# Fitting a minibinder to the mixed surface of RlpA

A surface that mixes charged and nonpolar groups poses a chemical dilemma. Covering its nonpolar parts is favorable, but stripping water from a nearby charge is costly unless a polar partner replaces that water. This site, on the probable endolytic peptidoglycan transglycosylase RlpA from Hymenobacter, placed aromatic rings and prolines among lysines, arginines and aspartates.

Target sequence: MGACVTGRSPAPYTESGIGTYYADKFEGRPTASGTTYRSRQLTAAHKTLPFGTVVRVTNPRNGRSVEVTITDRGPHVKGRIIDLSKEAARRIGIFGQGMAPVELRVVRAAPSR

Starting 84-residue minibinder: RSYNIDDDDDLDDLVEAIIDDALDLMSNADSATMTYRGSDDGSPDFYYRVEADREDGIIHFEVYRYEADDPDNLRKLFHFSIPE

Here is the predicted structure of the unmutated complex.
Amino acid sequence: MGACVTGRSPAPYTESGIGTYYADKFEGRPTASGTTYRSRQLTAAHKTLPFGTVVRVTNPRNGRSVEVTITDRGPHVKGRIIDLSKEAARRIGIFGQGMAPVELRVVRAAPSR
Amino acid sequence: RSYNIDDDDDLDDLVEAIIDDALDLMSNADSATMTYRGSDDGSPDFYYRVEADREDGIIHFEVYRYEADDPDNLRKLFHFSIPE
Repeated sequence: MGACVTGRSPAPYTESGIGTYYADKFEGRPTASGTTYRSRQLTAAHKTLPFGTVVRVTNPRNGRSVEVTITDRGPHVKGRIIDLSKEAARRIGIFGQGMAPVELRVVRAAPSR
Repeated sequence: RSYNIDDDDDLDDLVEAIIDDALDLMSNADSATMTYRGSDDGSPDFYYRVEADREDGIIHFEVYRYEADDPDNLRKLFHFSIPE
């Protein structure tokens, strides 16, 4: 085993804004990363985070969180920061609301490749 | 008119055009398909294909690109949505 790196990690990327979620009709359609959208997976779209990045998304109104993997691009609408899979939206209690305030934080960088 | 989504102003203009066209086309429909010309340095002719679908008071958009000489090969670019 080599020497352990003991330096501090940079502050995690964080962002606050409005989150939305995918429509049922998009089940089975391709994403920008080349994967297939499945509503029961924990995935999301983001404007710029590398595909494969894992973010924790928190609903500030109820404190619930979910971790999602960035697999798609968008939403390119001012004030919107993330589009969640339906399952992710359910887990943080925003399903049925159309859109809601959320906070996100990168918890794992995309794999290199 | 053509759009280069690598240019932030063109991306904003394209999204605005998509929204305006969808609101017109979908006044009496739950879905629409739209096509816009693309441009960028050095690329062959290409287009943006947009699929719009209404669900529960929200219009959702999927934006794809295809090359003029290979129109059946769609590459997904991004998703967005608006409230009605």

All structures and effects on binding here came from computational prediction, and none was measured. Each trial mutated the binder and was compared with the current lead, the best design up to that point.

## Trial 1: E62L

With E62L, in strand 3, predicted affinity fell sharply. Binder Glu62 had rested against target Phe26, near the similarly charged target Asp72. Leucine removed that charge, yet no reliable complex was modelled, a result the old contacts did not explain.

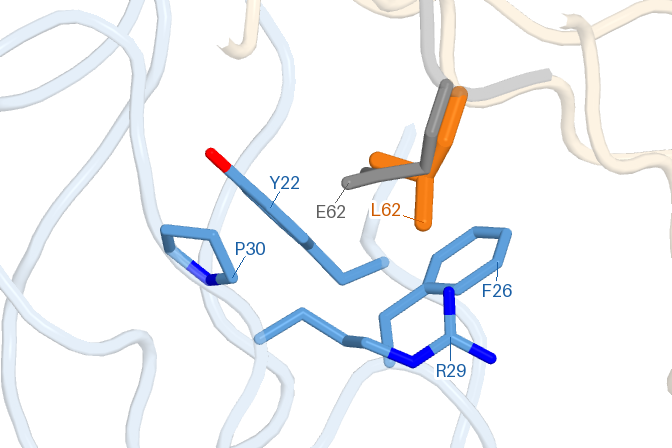
E62L is shown near target Tyr22, Phe26, Arg29 and Pro30, with the old side chain gray, the new one orange and target residues blue. The close-ups each come from a single predicted structure, whose polar contacts are dashed; the text goes by what most predictions agree on, which may be fewer bonds.

## Trial 2: D53E and K76Y

Together, D53E and K76Y were expected to reduce affinity greatly. Binder Asp53, in strand 2, had formed salt bridges with target Lys25 and Arg29. Binder Lys76, in strand 4, had lain against target Pro30, Thr31 and Ala32 and paired with Asp72. Both replacements were larger, but without a dependable binding mode, neither could be singled out.

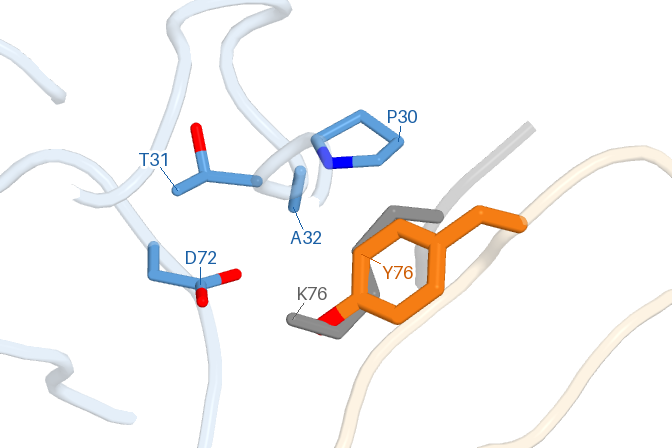
K76Y is shown with target Pro30, Thr31, Ala32 and Asp72.

## Trial 3: D12Y and K76A

Predicted affinity rose with D12Y and K76A, and the pair entered the current lead. In helix 1, binder Asp12 had made no lasting contact, whereas tyrosine reached target His76. Binder Ala76 still met target Pro30 and Thr31 but gave up Ala32 and the salt bridge to Asp72. Target Lys25 meanwhile traded its salt bridge with binder Asp53 for one with Glu51 and a hydrogen bond to the Ala52 backbone. Either mutation, or both, could have supplied the gain.

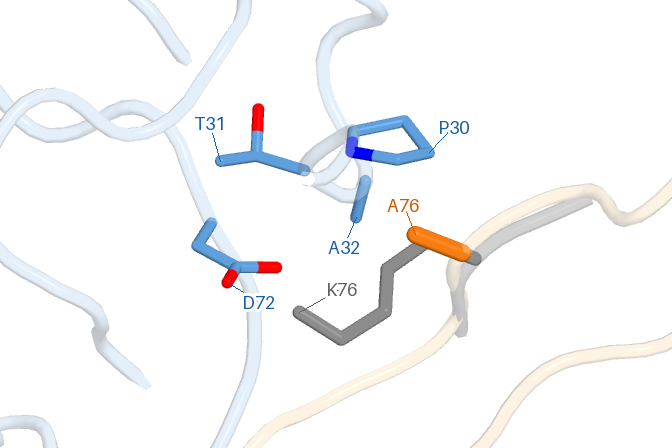
K76A is shown with target Pro30, Thr31, Ala32 and Asp72.

## Trial 4: E62L and A76K

Combining E62L with A76K made predicted affinity fall steeply. Binder position 62, beside target Phe26, lost its acid, while position 76, beside target Pro30 and Thr31, regained its long, basic side chain. The placement became uncertain, as in trial 1, even with binder Tyr12 present.

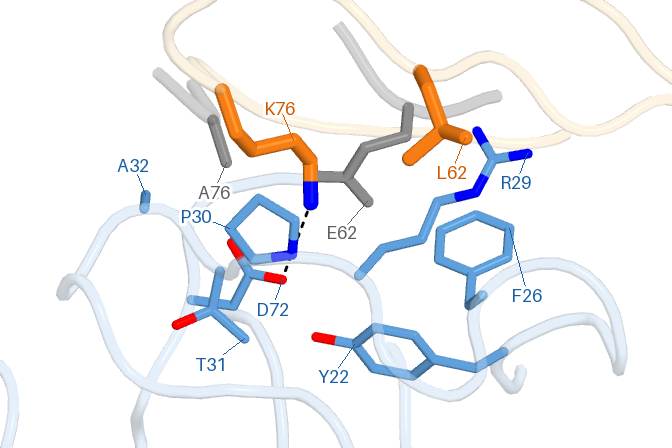
A76K and E62L are shown with target Phe26, Arg29, Pro30, Thr31 and Asp72.

## Trial 5: A76L and H79A

A large fall in predicted affinity followed A76L and H79A. Binder His79, in strand 4, had nestled against target Tyr22, Phe26 and Asp83, hydrogen bonding to Asp83 and pairing its backbone with that of Arg73. Alanine lacked the ring, and leucine added bulk beside target Pro30. Either could have caused the loss of a well-defined complex.

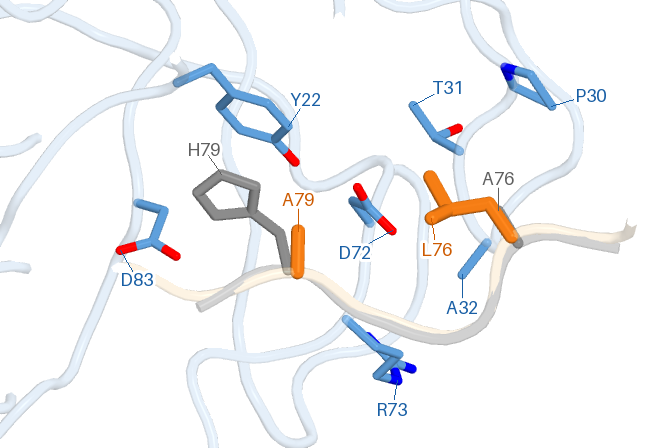
H79A and A76L are laid onto the earlier design's pose, near target Tyr22, Pro30, Thr31, Arg73 and Asp83.

## Trial 6: L11I and S81D

L11I with S81D was expected to reduce affinity severely. Binder Leu11, in helix 1, had touched target His76, and Ser81, in strand 4, lay near target Arg80 and Asp83. Isoleucine moved a branch closer to the helix backbone, and aspartate added charge. No trustworthy arrangement emerged to separate their effects.

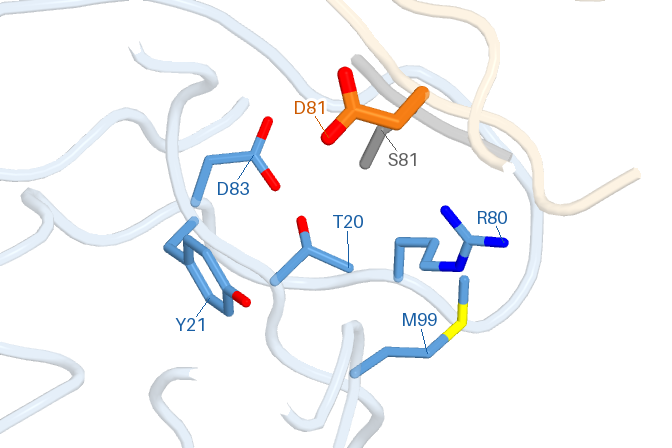
S81D is shown with target Thr20, Tyr21, Arg80, Asp83 and Met99.

## Trial 7: E62L

E62L, now made alongside Tyr12 and Ala76, was expected to enhance affinity greatly and joined the current lead. Binder Leu62 lay against target Phe26 and Arg29 and brought no negative charge near Asp72. Binder Glu51 switched its salt bridge from target Lys25 to Arg29, and Ala52 lost its hydrogen bond. Binder Asp53 regained target Lys25 and met Phe26.

This variant differed from that of trial 4 only in having alanine instead of lysine at position 76. The benefit of leucine therefore depended on that position, although the contacts did not reveal why.

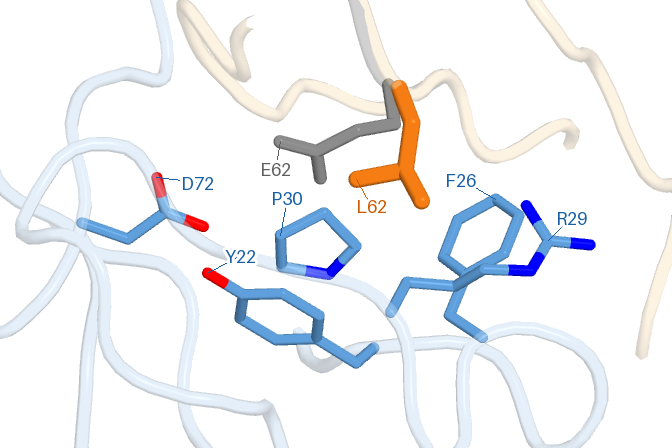
E62L is shown with target Tyr22, Phe26, Arg29, Pro30 and Asp72.

## Trial 8: L11S and L62I

Predicted affinity fell sharply with L11S and L62I. Binder Ser11 only grazed target His76, while Ile62 kept leucine's partners, target Phe26 and Arg29. Binder Ala76 also slipped away from target Pro30. Poorer coverage of the histidine was a plausible cause, but the changed shape at position 62 could also have mattered.

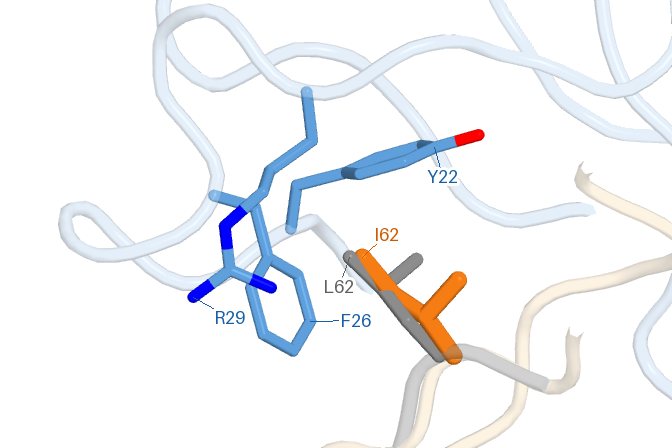
L62I is shown with target Tyr22, Phe26 and Arg29.

## Trial 9: E55A

E55A, in strand 2, was expected to reduce affinity. Binder Glu55 had contacted target Ala23 and Asp24, hydrogen bonded to the Asp24 backbone and formed a salt bridge with Lys86. Alanine kept none of these interactions, which apparently had outweighed any repulsion from the Asp24 side chain.

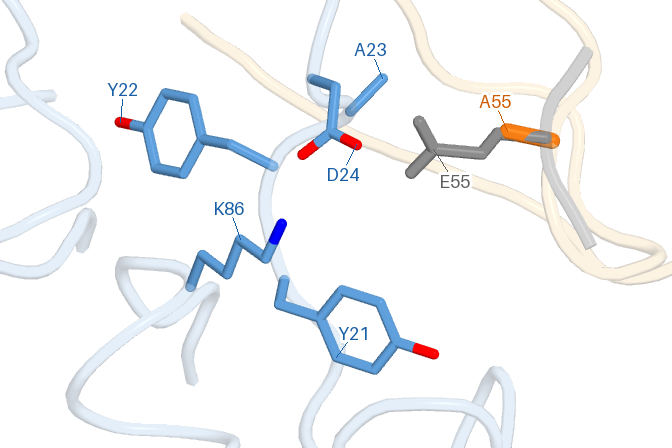
E55A is shown with target Tyr21, Tyr22, Ala23, Asp24 and Lys86.

## Trial 10: L11F and L62D

L11F and L62D brought a steep fall in predicted affinity. Phenylalanine enlarged the binder side chain facing target His76, and aspartate put a charge where leucine had covered target Phe26. Crowding or the cost of burying an acid might have been responsible, but the complex was too uncertain to tell.

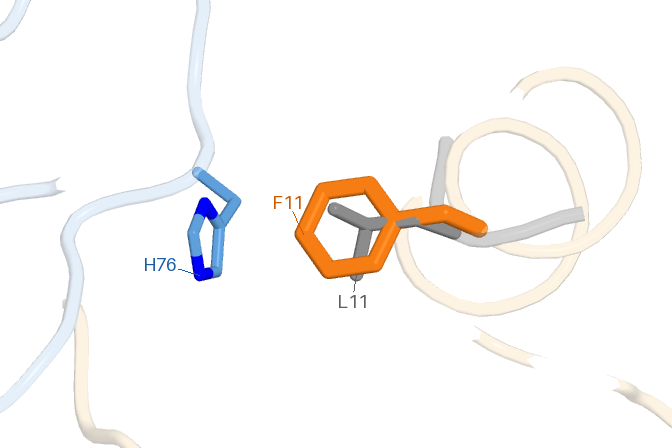
L11F is laid onto the earlier design's pose, beside target His76.

## Trial 11: R37P

R37P left predicted affinity essentially unchanged and was not retained. Neither arginine nor proline at this strand 1 position engaged the target persistently, which probably explained the indifference.

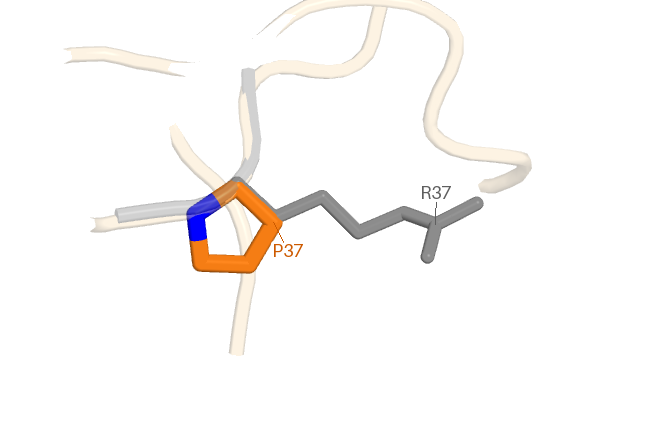
R37P is shown with no target residue close enough to be drawn.

## Trial 12: H60E and F61N

The strand 3 mutations H60E and F61N were expected to reduce affinity greatly. Binder His60 had hydrogen bonded to the backbone of target Tyr21 and leaned on Ala23 and Phe26, whereas binder Phe61 had only brushed Phe26. No convincing complex remained. Glutamate may have suited that surface poorly, or losing phenylalanine may have unsettled the binder's own fold.

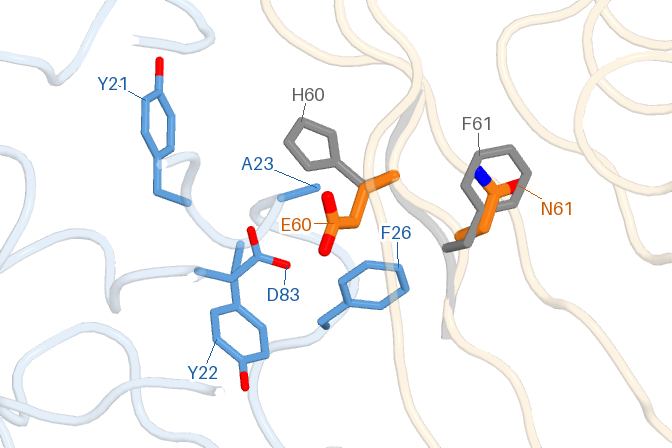
H60E and F61N are shown with target Tyr21, Tyr22, Ala23, Phe26 and Asp83.

## Trial 13: L77S and F78W

With L77S and F78W, in strand 4, predicted affinity fell far below that of the current lead. Binder Leu77 had made glancing contact with target Ala32, Asp72 and Arg73, and Phe78 had fitted against target Arg73 and His76. The variant could not be placed reliably, so both the smaller, polar serine and the larger ring remained suspects.

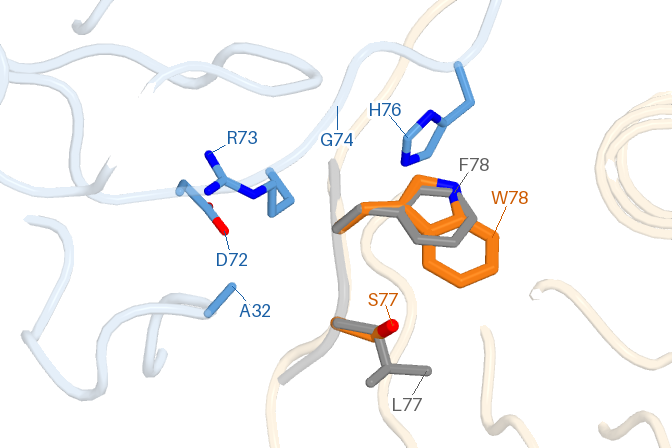
F78W and L77S are shown with target Ala32, Asp72, Arg73, Gly74 and His76.

## Trial 14: D53V

D53V made predicted affinity rise and was carried into the current lead. Binder Val53 kept contact with target Lys25 and Phe26 but gave up the salt bridge to the lysine. Binder Glu51 gained contact with target Phe26, while binder Tyr64 lost a hydrogen bond to target Arg29. Valine favors strands, and its nonpolar surface probably suited the aromatic ring and the lysine's hydrocarbon stem better than an acid had.

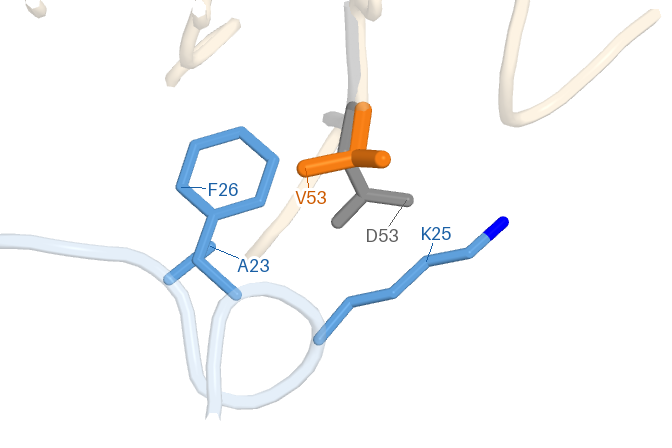
D53V is shown with target Ala23, Lys25 and Phe26.

## Trial 15: I58E and H79Y

Predicted affinity fell with I58E and H79Y. In strand 3, binder Glu58 gained a salt bridge to target Arg80 and kept Gly98, but lost isoleucine's contact with Met99. Binder Pro83 also left that methionine, while binder Ser81 gained a hydrogen bond to target Arg80. Binder Tyr79 preserved histidine's packing and backbone pairing, but exchanged the hydrogen bond to target Asp83 for bonds to the Tyr21 and Ala23 backbones. The new polar interactions apparently did not repay the losses, though neither mutation was tested alone.

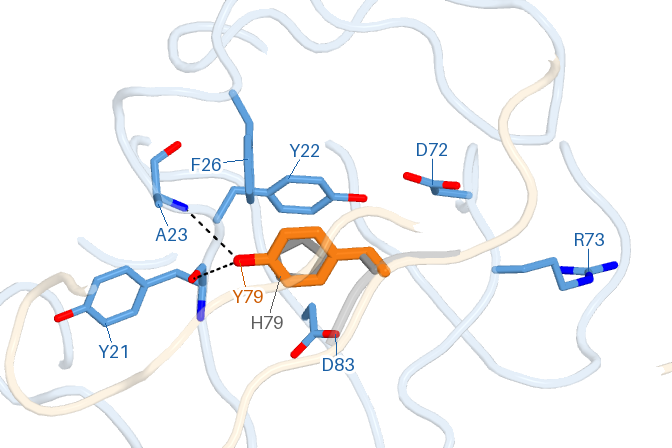
H79Y is shown with target Tyr21, Tyr22, Ala23, Phe26, Arg73 and Asp83.

## Trial 16: F80A

F80A, in strand 4, was expected to reduce affinity. Binder Phe80 had spanned target Pro75 and Val77, whereas alanine reached only the proline. Binder Ile82 moved against the valine, Glu51 left target Phe26, and Tyr64 traded contact with target Pro30 for a hydrogen bond to Arg29. These adjustments seemingly could not replace the ring's broad nonpolar surface.

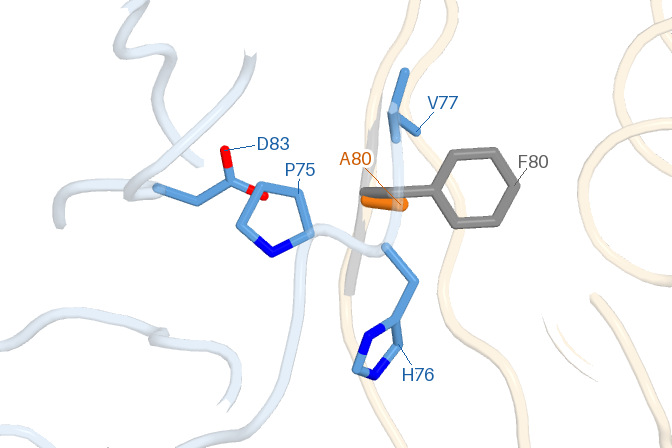
F80A is shown with target Pro75, His76, Val77 and Asp83.

## Trial 17: S81L

S81L caused a large fall in predicted affinity. Binder Ser81 had hydrogen bonded to target Thr20, while leucine merely pressed against it and bonded to target Arg80 through its backbone. Binder Tyr12 gained contact with target Val77 and His60 a hydrogen bond to the Ala23 backbone, but binder Glu51 and Tyr64 parted from target Phe26 and Pro30, respectively. A bulky nonpolar group probably fitted this polar spot badly and shifted the interface.

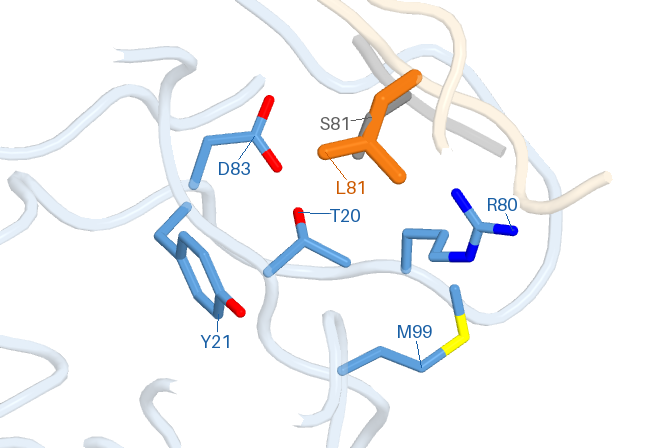
S81L is shown with target Thr20, Tyr21, Arg80, Asp83 and Met99.

## Trial 18: Y12H and S81D

Y12H with S81D was expected to reduce affinity. Binder His12 did not sustain tyrosine's contact with target His76. Binder Asp81 kept the hydrogen bond to target Thr20 and added a salt bridge and a backbone hydrogen bond to Arg80, but lay near the negative Asp83. The lost ring contact, charge repulsion or both could have outweighed those gains.

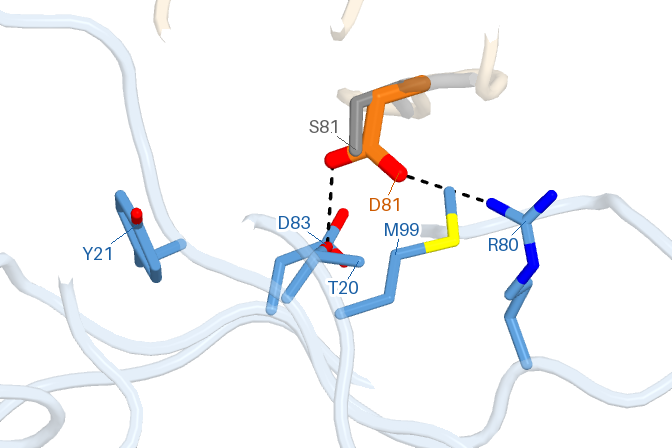
S81D is shown with target Thr20, Tyr21, Arg80, Asp83 and Met99.

## The final design

The best design came from trial 14 and carried D12Y, D53V, E62L and K76A. Its interface was modelled with confidence, and its predicted affinity was far above that of the start.

Final sequence: RSYNIDDDDDLYDLVEAIIDDALDLMSNADSATMTYRGSDDGSPDFYYRVEAVREDGIIHFLVYRYEADDPDNLRALFHFSIPE

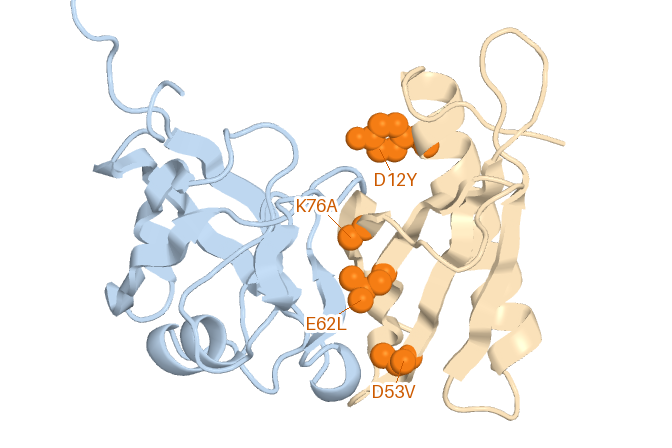
The whole final complex is shown with the target pale blue, the binder pale orange and side chains that differ from the start as orange spheres.

## What the predictions favored

The predictions favored nonpolar binder side chains around target Phe26: valine at position 53 and leucine at 62, the latter with alanine rather than lysine at 76. They also favored the ring of binder Phe80 across target Pro75 and Val77. Binder Leu11, Tyr12 and Phe78 covered target His76, and Ile58 met target Met99, although these were only changed in paired mutations.

Polar groups were favored where they had well-placed partners, notably binder Glu55 with target Lys86 and the Asp24 backbone, and the small Ser81 with target Thr20. Binder His60 and His79 combined packing with hydrogen bonds and appeared worth keeping, again on evidence from pairs.

The predictions argued against acids at binder positions 53 and 62, trimming Glu55 or Phe80 to alanine, and nonpolar bulk at 81. A salt bridge alone was a poor guide to predicted affinity, which depended on how each side chain suited the target surface and its own neighbors.